The target is a TPM domain-containing protein from Candidatus Liptonbacteria, and the sequence here may be just one domain of it. The site is an exposed strand edge with helices on either side. An 85-residue minibinder pairs its own strand with that edge and rests its third helix against a target helix.

Target sequence: MSPRGIFTEGARREIAQAIGAAERNTSGEIRVMVRARCDADLTGKVYDQAVREFERQGMTKTRDKTGVLILLVWEERKFAIVGDTGIHAKLGDDYWASRAEELKSYFAAGDYVRGLTAVVENVGRELAKHFPRKADDRDELPDAPIVEDNR

Starting binder: MEIEELIKEIIELLEKEKPPSPYEVYVFSMDPDDPDFLTGYSEETDEKARELAKALKKEGYSLEEIYKILFKVFKKGRELWEKRQ

The predicted pose of the binder on its target:
């Protein structure tokens, strides 16, 4: 099954709405990306694909280095969480382990969209504690998730 | 003893390997029963991390506990690498 069959237009809108809501009170930027497969030169190298996507999407261009990417690579049956340098000093060592377990639990139930929105909501609340949005902040990145079908 | 030895071996590898990116990057299997934990370090380091995750699962650790241990090990290794620079 391709990710487009699961991540329909309505599902993508739901994730985008969760991202927008999560970012409302933080200067941090959250993105979700779902791909069918890695770039051809990175087949099997989801770590490298995640770094490439983080940079390609301009996630490093936040003022306080507070970008967060969740990447799902469907055919590899893997997901990645990427946090920029400004985040890791503020969150405890256990935070991302708990987020990964939460995502895996939703994915096991077939609840892919709900798992992504739940984790986005959690990340947004945590970022708001450490990186509150200033009155004149602007969105620095597009909010919509990217779904690619690289058949 | 297996777990402690695997942790020591991973840290020794990490002390000698440049971190693959400045970001915190964590890669997980979507399979709820697979404790696999992939890194951007060498294949030898990735294989040792897989061995540690499997050993911890065999000892009854939950996936969350396994990831917490792995994150701590890799953060410690990175810190030691940075101190040697």
């Amino acid at each position: 099954m391709s990710p487009r069959g699961i991540f329909t237009e309505g599902a993508r809108r739901e994730i985008a709405q969760a991202i927008g809501a999560a970012e409302r009170n933080t200067s941090g930027e959250i993105r979700v990306m779902v791909r069918a497969r890695c770039d051809a030169d990175l087949t099997g190298k989801v770590y490298d694909q995640a770094v490439r996507e983080f940079e390609r999407q301009g996630m490093t261009k936040t003022r306080d280095k507070t970008g967060v990417l969740i990447l799902l690579v469907w055919e590899e049956r893997k997901f990645a969480i990427v946090g920029d340098t400004g985040i890791h000093a503020k969150l405890g060592d256990d935070y991302w382990a708990s987020r990964a377990e939460e995502l895996k639990s939703y994915f096991a139930a077939g609840d892919y969209v709900r798992g992504l929105t739940a984790v986005v909501e959690n990340v947004g609340r945590e970022l708001a504690k450490h990186f509150p949005r200033k009155a004149d902040d602007r969105d620095e990145l597009p909010d919509a998730p990217i779904v690619e079908d690289n058949r | 003893m297996e777990i402690e030895e695997l942790i020591k071996e991973i840290i020794e590898l990490l002390e000698k390997e440049k971190p693959p990116s400045p970001y915190e990057v964590y890669v997980f299997s979507m399979d709820p029963d697979d404790p696999d934990f992939l890194t951007g370090y060498s294949e030898e380091t990735d294989e040792k991390a897989r061995e540690l995750a499997k050993a911890l699962k065999k000892e009854g650790y939950s996936l969350e506990e396994i990831y917490k241990i792995l994150f701590k090990v890799f953060k410690k290794g990175r810190e030691l690498w940075e101190k040697r620079q």

Every structure and every verdict on binding below comes from computation, not from experiment. Swaps are always in the binder, and each candidate is built on and compared with the working design, meaning the best one so far.

The first candidate is E24S+V27W, both in the binder's strand. E24 pairs backbones with target G83 and touches target H88, while V27 sits against target V46, Y47 and K78. Under these swaps, predicted binding is worse. S24 adds a hydrogen bond to target H88, and W27 reaches further, to target A50, L71, V73, F79 and A80, but binder M30 loses target L72. The tryptophan may be too bulky here, though the serine could share the blame.

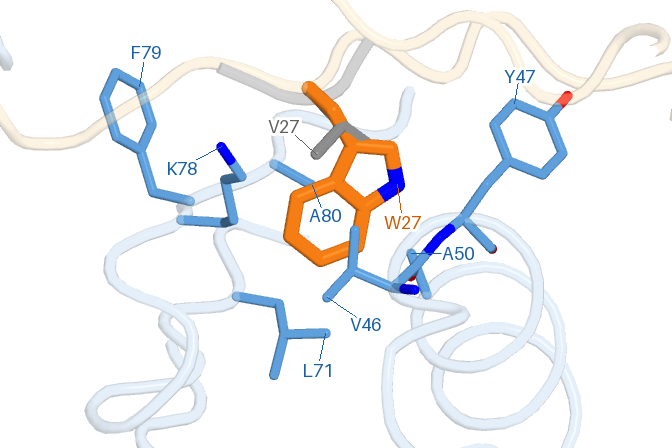
V27W beside target V46, Y47, K78 and F79, with the old side chain in gray, the new one in orange and target residues in blue. In every panel, a dashed line is a polar contact in that particular model; the discussion ignores those that don't recur across predictions.

L63Y changes a leucine in the third helix that leans on target K104. When it is introduced, modelled binding is essentially unchanged. The tyrosine leans on the same lysine and finds no new partner, so the ring seems to add little. Binder Y67 loses its hydrogen bond to that lysine, and binder M30 loses target L72, at no clear net cost.

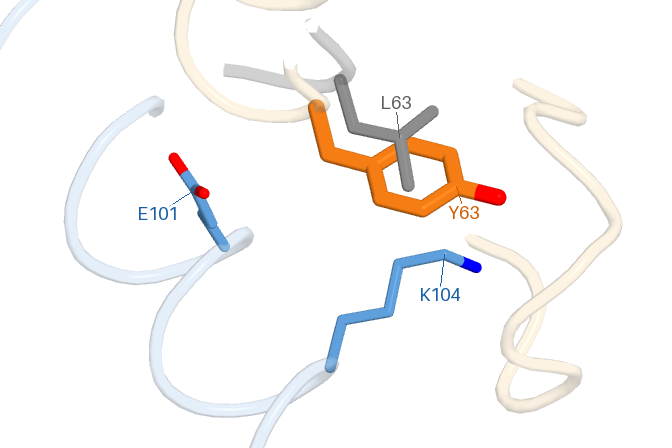
L63Y with target E101 and K104.

D34F+L63F alters a loop residue whose backbone hydrogen-bonds to target K104, along with that same leucine. The calculation suggests poorer binding. Both phenylalanines keep the old contacts. Binder Y67 again loses its bond to the lysine, but L63Y tolerated that, so the contacts offer no clear explanation.

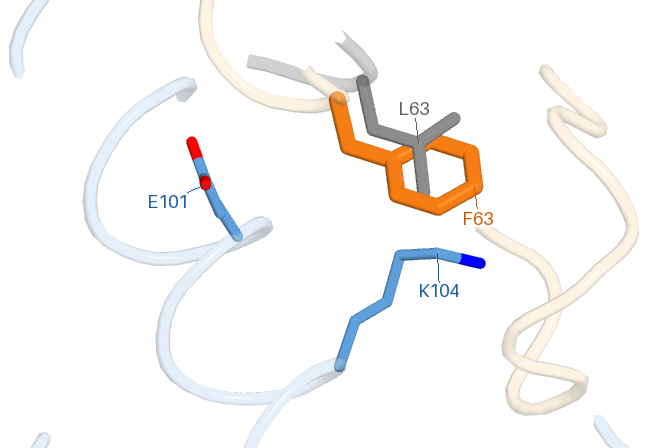
L63F with target E101 and K104.

Next is F28K+T39Y. F28 pairs backbones with target F79 and lies against both that residue and target A100; T39, in a loop, only grazes target Y47. This variant probably binds far worse. K28 keeps the pairing and Y39 remains peripheral, but the hydrogen bonds from binder D34 to target K104 and binder E64 to target S98 disappear. My suspect is the lysine, which puts a positive charge in a greasy spot beside target K104, although it is not tested alone.

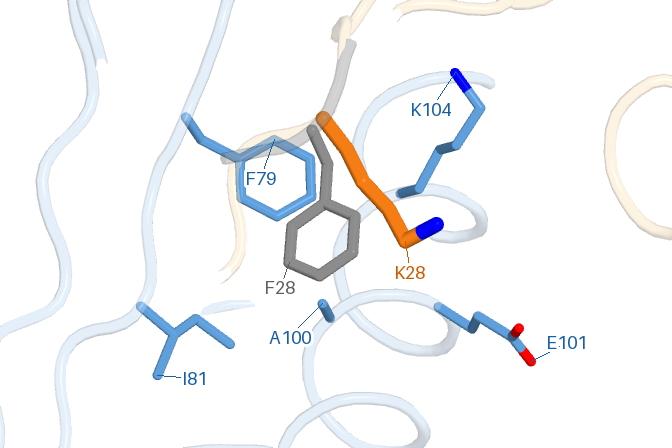
F28K among target F79, I81, A100 and K104.

S29R replaces a strand serine whose backbone hydrogen-bonds to target K104. It yields a binder predicted to grip far less firmly. The complex cannot be modelled with confidence, so there are no new contacts to trust. A long, charged side chain probably has no room this close to the paired strands.

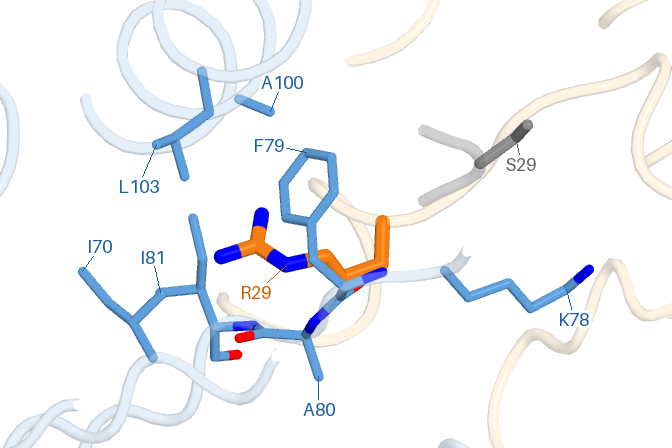
S29R laid onto the working design's pose, near target K78, F79, A80 and I81.

D31N+D36N neutralizes two loop aspartates. D31 bonds to target K104 through its backbone, and D36 just brushes target K78. Under this pair, predicted binding is about the same. N31 keeps the backbone bond and N36 has no lasting partner, suggesting that neither charge contributes much.

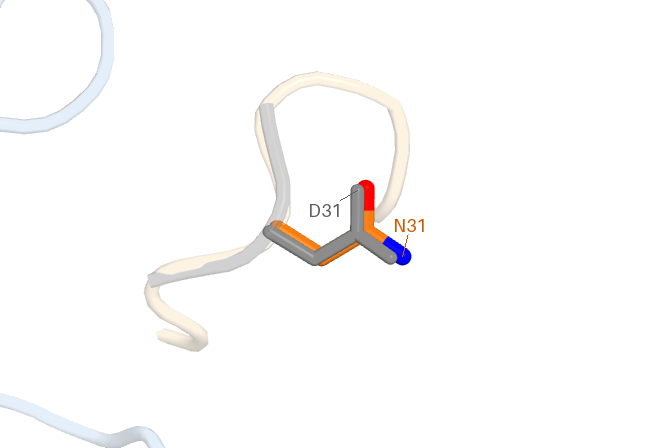
D31N, with no target residue close enough to be drawn.

In Y26I+G40L, the strand tyrosine pairs backbones with target I81, and the loop glycine hardly reaches target Y47. With these introduced, modelled binding is greatly weakened. I26 keeps the pairing and L40 now rests on target Y47, so the contacts do not account for the drop. Losing the aromatic ring could matter, as could losing a glycine that lets the loop bend.

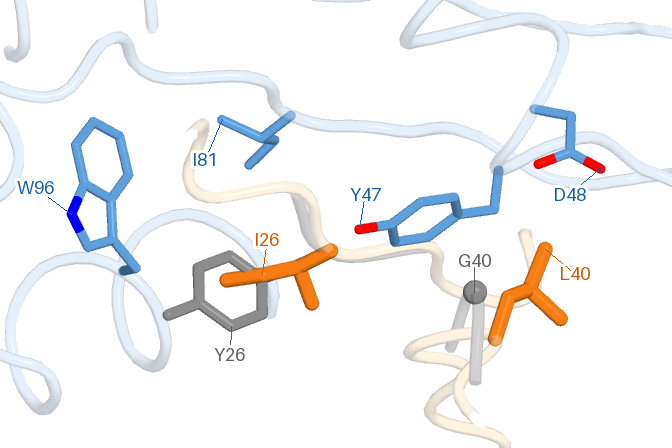
Y26I+G40L with target Y47, D48, I81 and W96.

P22S+Y67K combines a loop proline at the fringe of target T85 with a helix tyrosine that covers target A97, A100 and K104 and hydrogen-bonds to the lysine. The prediction points to much poorer binding. S22 stays at the fringe. K67 forms a salt bridge with target E101, but gives up the tyrosine's packing and brings like charge near target K104, whose bond to binder S29 also goes. The salt bridge looks like a poor trade for the ring, with the caveat that the proline changes too.

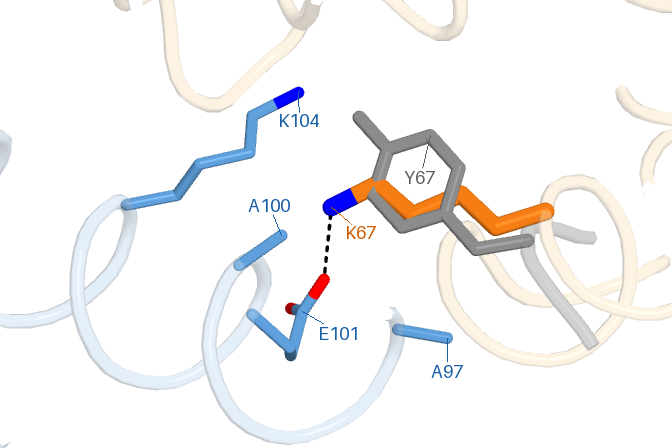
Y67K facing target A97, A100, E101 and K104.

T39V revisits the threonine that grazes target Y47. The variant probably binds about equally well. Valine is similar in size and just as marginal, so the hydroxyl appears dispensable. Binder M30 and L38 lose contact with target L72 and K78, respectively, without an evident penalty.

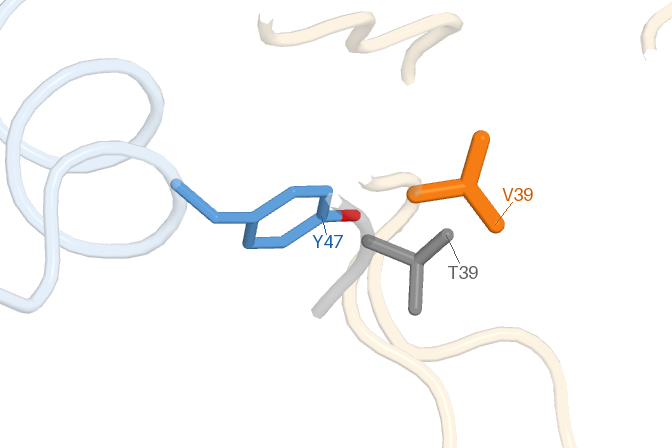
T39V near target Y47.

D31T returns to the aspartate with a backbone bond to target K104. It yields a binder expected to grip about as firmly. Threonine keeps that bond, as asparagine did, which fits a position where the main chain does the work.

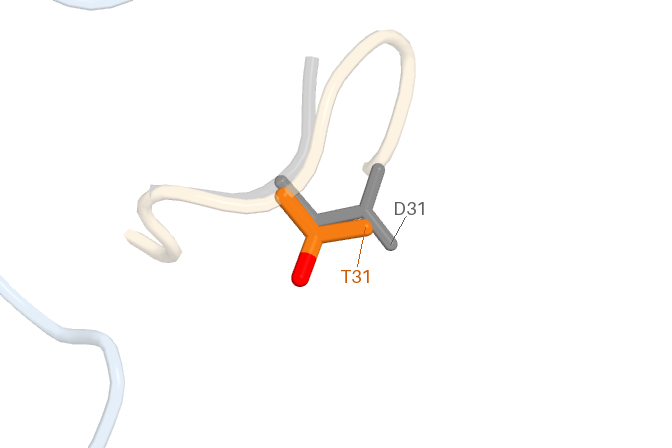
D31T, with no target residue near enough to show.

Now take M30A+G40D. M30, just past the strand, pairs backbones with target R77 and nestles among target L72, W74, R77, K78, F107 and Y112; G40 is the glycine near target Y47. Under these swaps, predicted binding is far worse, and no reliable placement of the binder emerges. Alanine would leave a largely hydrophobic pocket empty. However, both candidates that replace G40 fare very badly, so the methionine may not be the whole story.

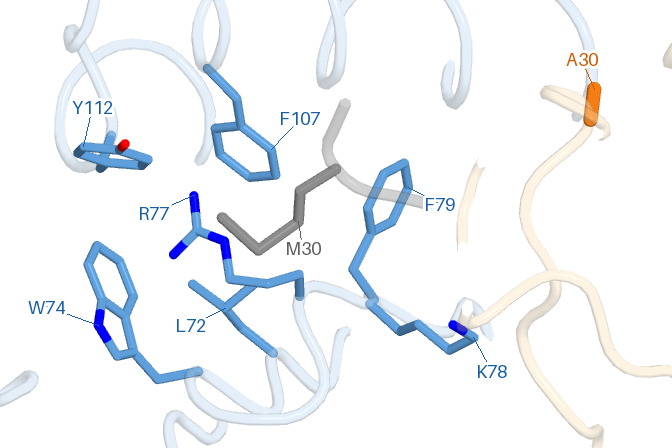
M30A laid onto the working design's pose, among target L72, W74, R77, F107 and Y112.

F28I+S29P changes the phenylalanine against target F79 and A100 and the serine that bonds to target K104. When they are introduced, modelled binding improves, and this becomes the working design. I28 keeps the pairing and hydrophobic contacts, and P29 can still accept the hydrogen bond through its backbone carbonyl. Binder L63 and Y67 gain contact with target E101, although binder E64 now sits near that like charge and M30 loses target W74. Isoleucine suits a strand, and a compact proline may hold its end in shape, but the credit cannot be divided.

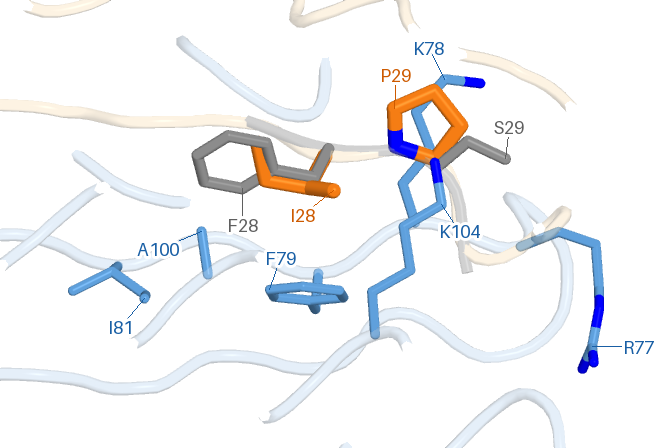
F28I+S29P with target K78, F79, A100 and K104.

P22F+F71R changes the proline near target T85 and a helix phenylalanine lying across target D93, W96, A97 and A100. The calculation suggests much poorer binding. F22 remains marginal, R71 retains only target D93, and binder D34 and Y67 lose their hydrogen bonds to target K104. A new salt bridge from binder D31 to target R77 does not rescue it. Uncovering the hydrophobic patch is a plausible cause, but P22 has now been replaced in two badly faring candidates and may matter itself.

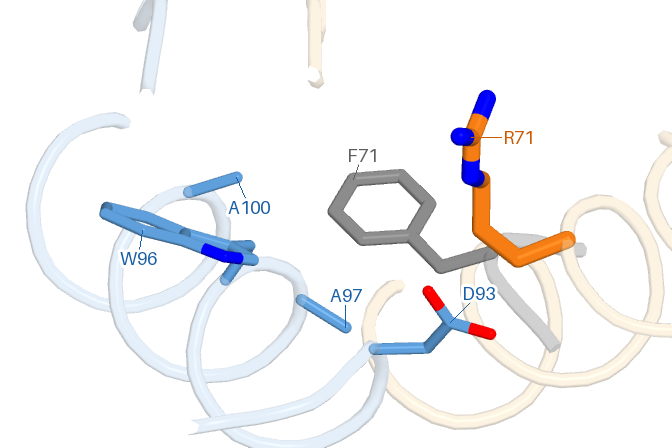
F71R beside target D93, W96, A97 and A100.

E24L removes a glutamate that pairs with target G83, touches target H88 and, in this working design, sits near the like charge of target D93. The variant probably binds about equally well. Leucine keeps the pairing and adds packing against target G83 and W96. Apparently, shedding the charge and adding hydrophobic bulk brings no net benefit.

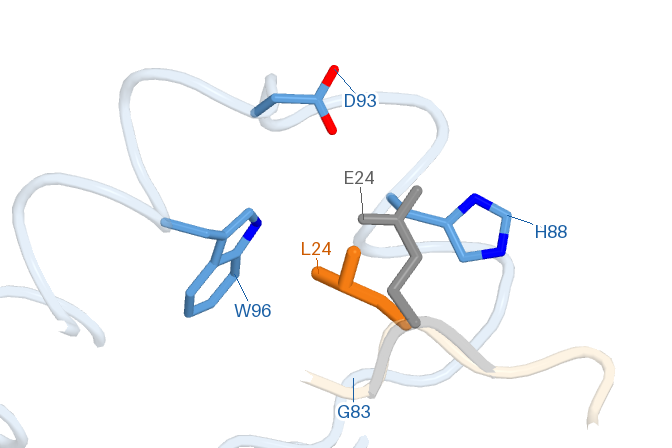
E24L with target G83, H88, D93 and W96.

D36S+T39S changes two loop residues: D36 has no stable target partner, and T39 only skims target Y47. The result is predicted to grip more firmly and becomes the working design. Neither serine gains a contact, and a salt bridge from binder K75 to target D93 is lost, so the contacts leave the gain unexplained. Since D36N and T39V appeared in neutral candidates, an effect of the small serines on loop shape is one guess.

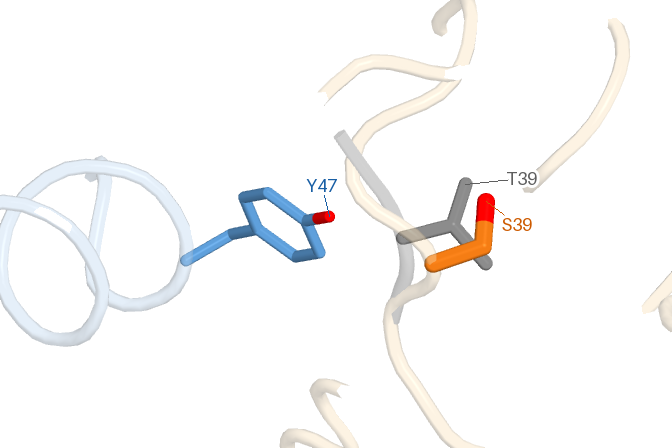
T39S near target Y47.

E24A shortens the glutamate that pairs with target G83 and touches target H88. Under this swap, predicted binding is better, and it is carried forward. Alanine keeps both interactions, while binder Y67 gains contact with target A100. Charge removal alone is an unlikely explanation, given the neutral result with leucine, so small size may help the surfaces settle together. Serine is small too, but its poorer result came alongside V27W.

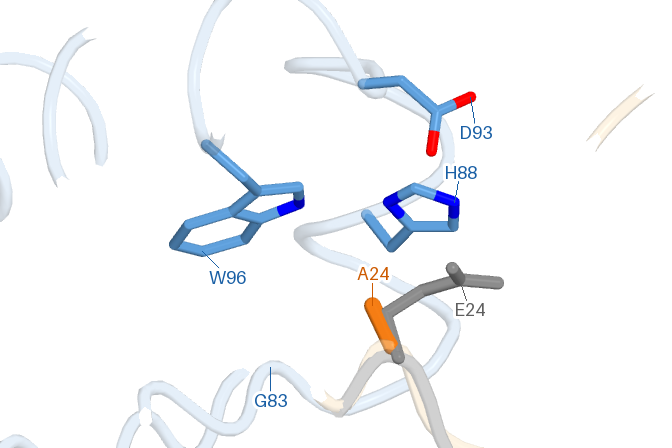
E24A with target G83, H88, D93 and W96.

P32A replaces a loop proline resting on target A108. With it introduced, modelled binding is essentially unchanged, so the proline stays. Alanine only brushes target K104 and A108, while binder S21 picks up target V51. The proline's contact seems to be a minor one.

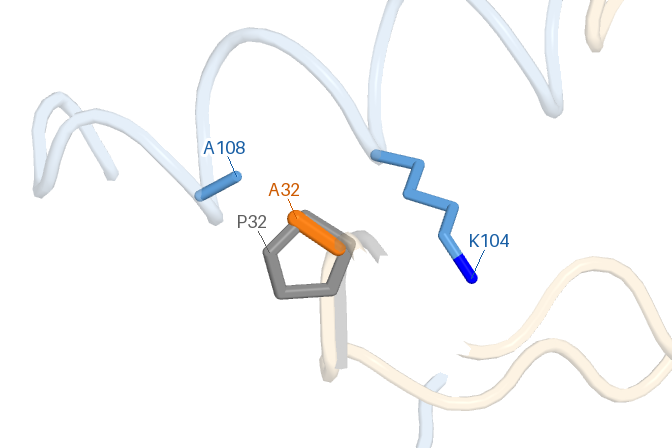
P32A near target K104 and A108.

The best design overall carries E24A+F28I+S29P+D36S+T39S. It is predicted to bind far better than the start, with a confidently modelled interface.

Final binder: MEIEELIKEIIELLEKEKPPSPYAVYVIPMDPDDPSFLSGYSEETDEKARELAKALKKEGYSLEEIYKILFKVFKKGRELWEKRQ

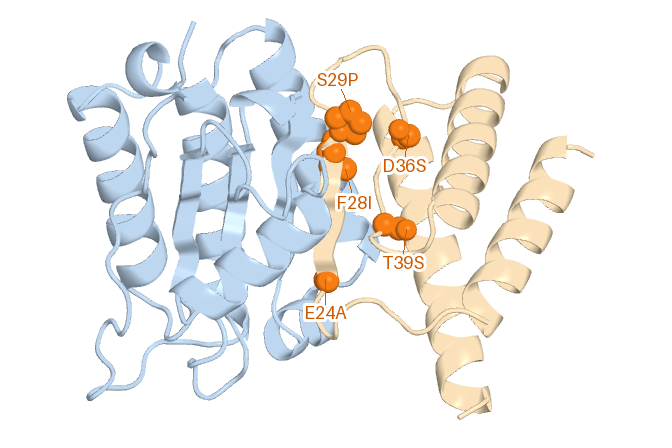
The final complex, with the target in pale blue, the binder in pale orange and the side chains that differ from the start as orange spheres.

For this target, the predictions favor keeping the backbone pairing of binder positions 24, 26, 28 and 30 with target G83, I81, F79 and R77. Along that stretch they favor alanine at 24, a modest hydrophobic residue such as valine at 27, isoleucine at 28 together with proline at 29, and methionine at 30 to fill the pocket by target F107 and Y112. Tyrosine is the safer choice at 26; in the final model it hydrogen-bonds to target D93 and touches target W96.

On the binder's helix, the models favor aromatic rings at 67 and 71, covering the target surface from W96 to K104. Target K104 also bonds to the binder's backbone at 29, 31 and 34, and side-chain identity appears to matter little at 31. Position 32 tolerates alanine, 63 tolerates tyrosine, and serines are favored as a pair at 36 and 39.

The predictions argue against arginine at 29 and, less certainly because those swaps came in pairs, against positive charge at 28, 67 or 71, tryptophan at 27, shrinking M30, and replacing P22 or G40. Extra contacts or a new salt bridge do not reliably improve predicted binding here, whereas the swaps that are kept are all compact and uncharged and leave the strand pairing intact.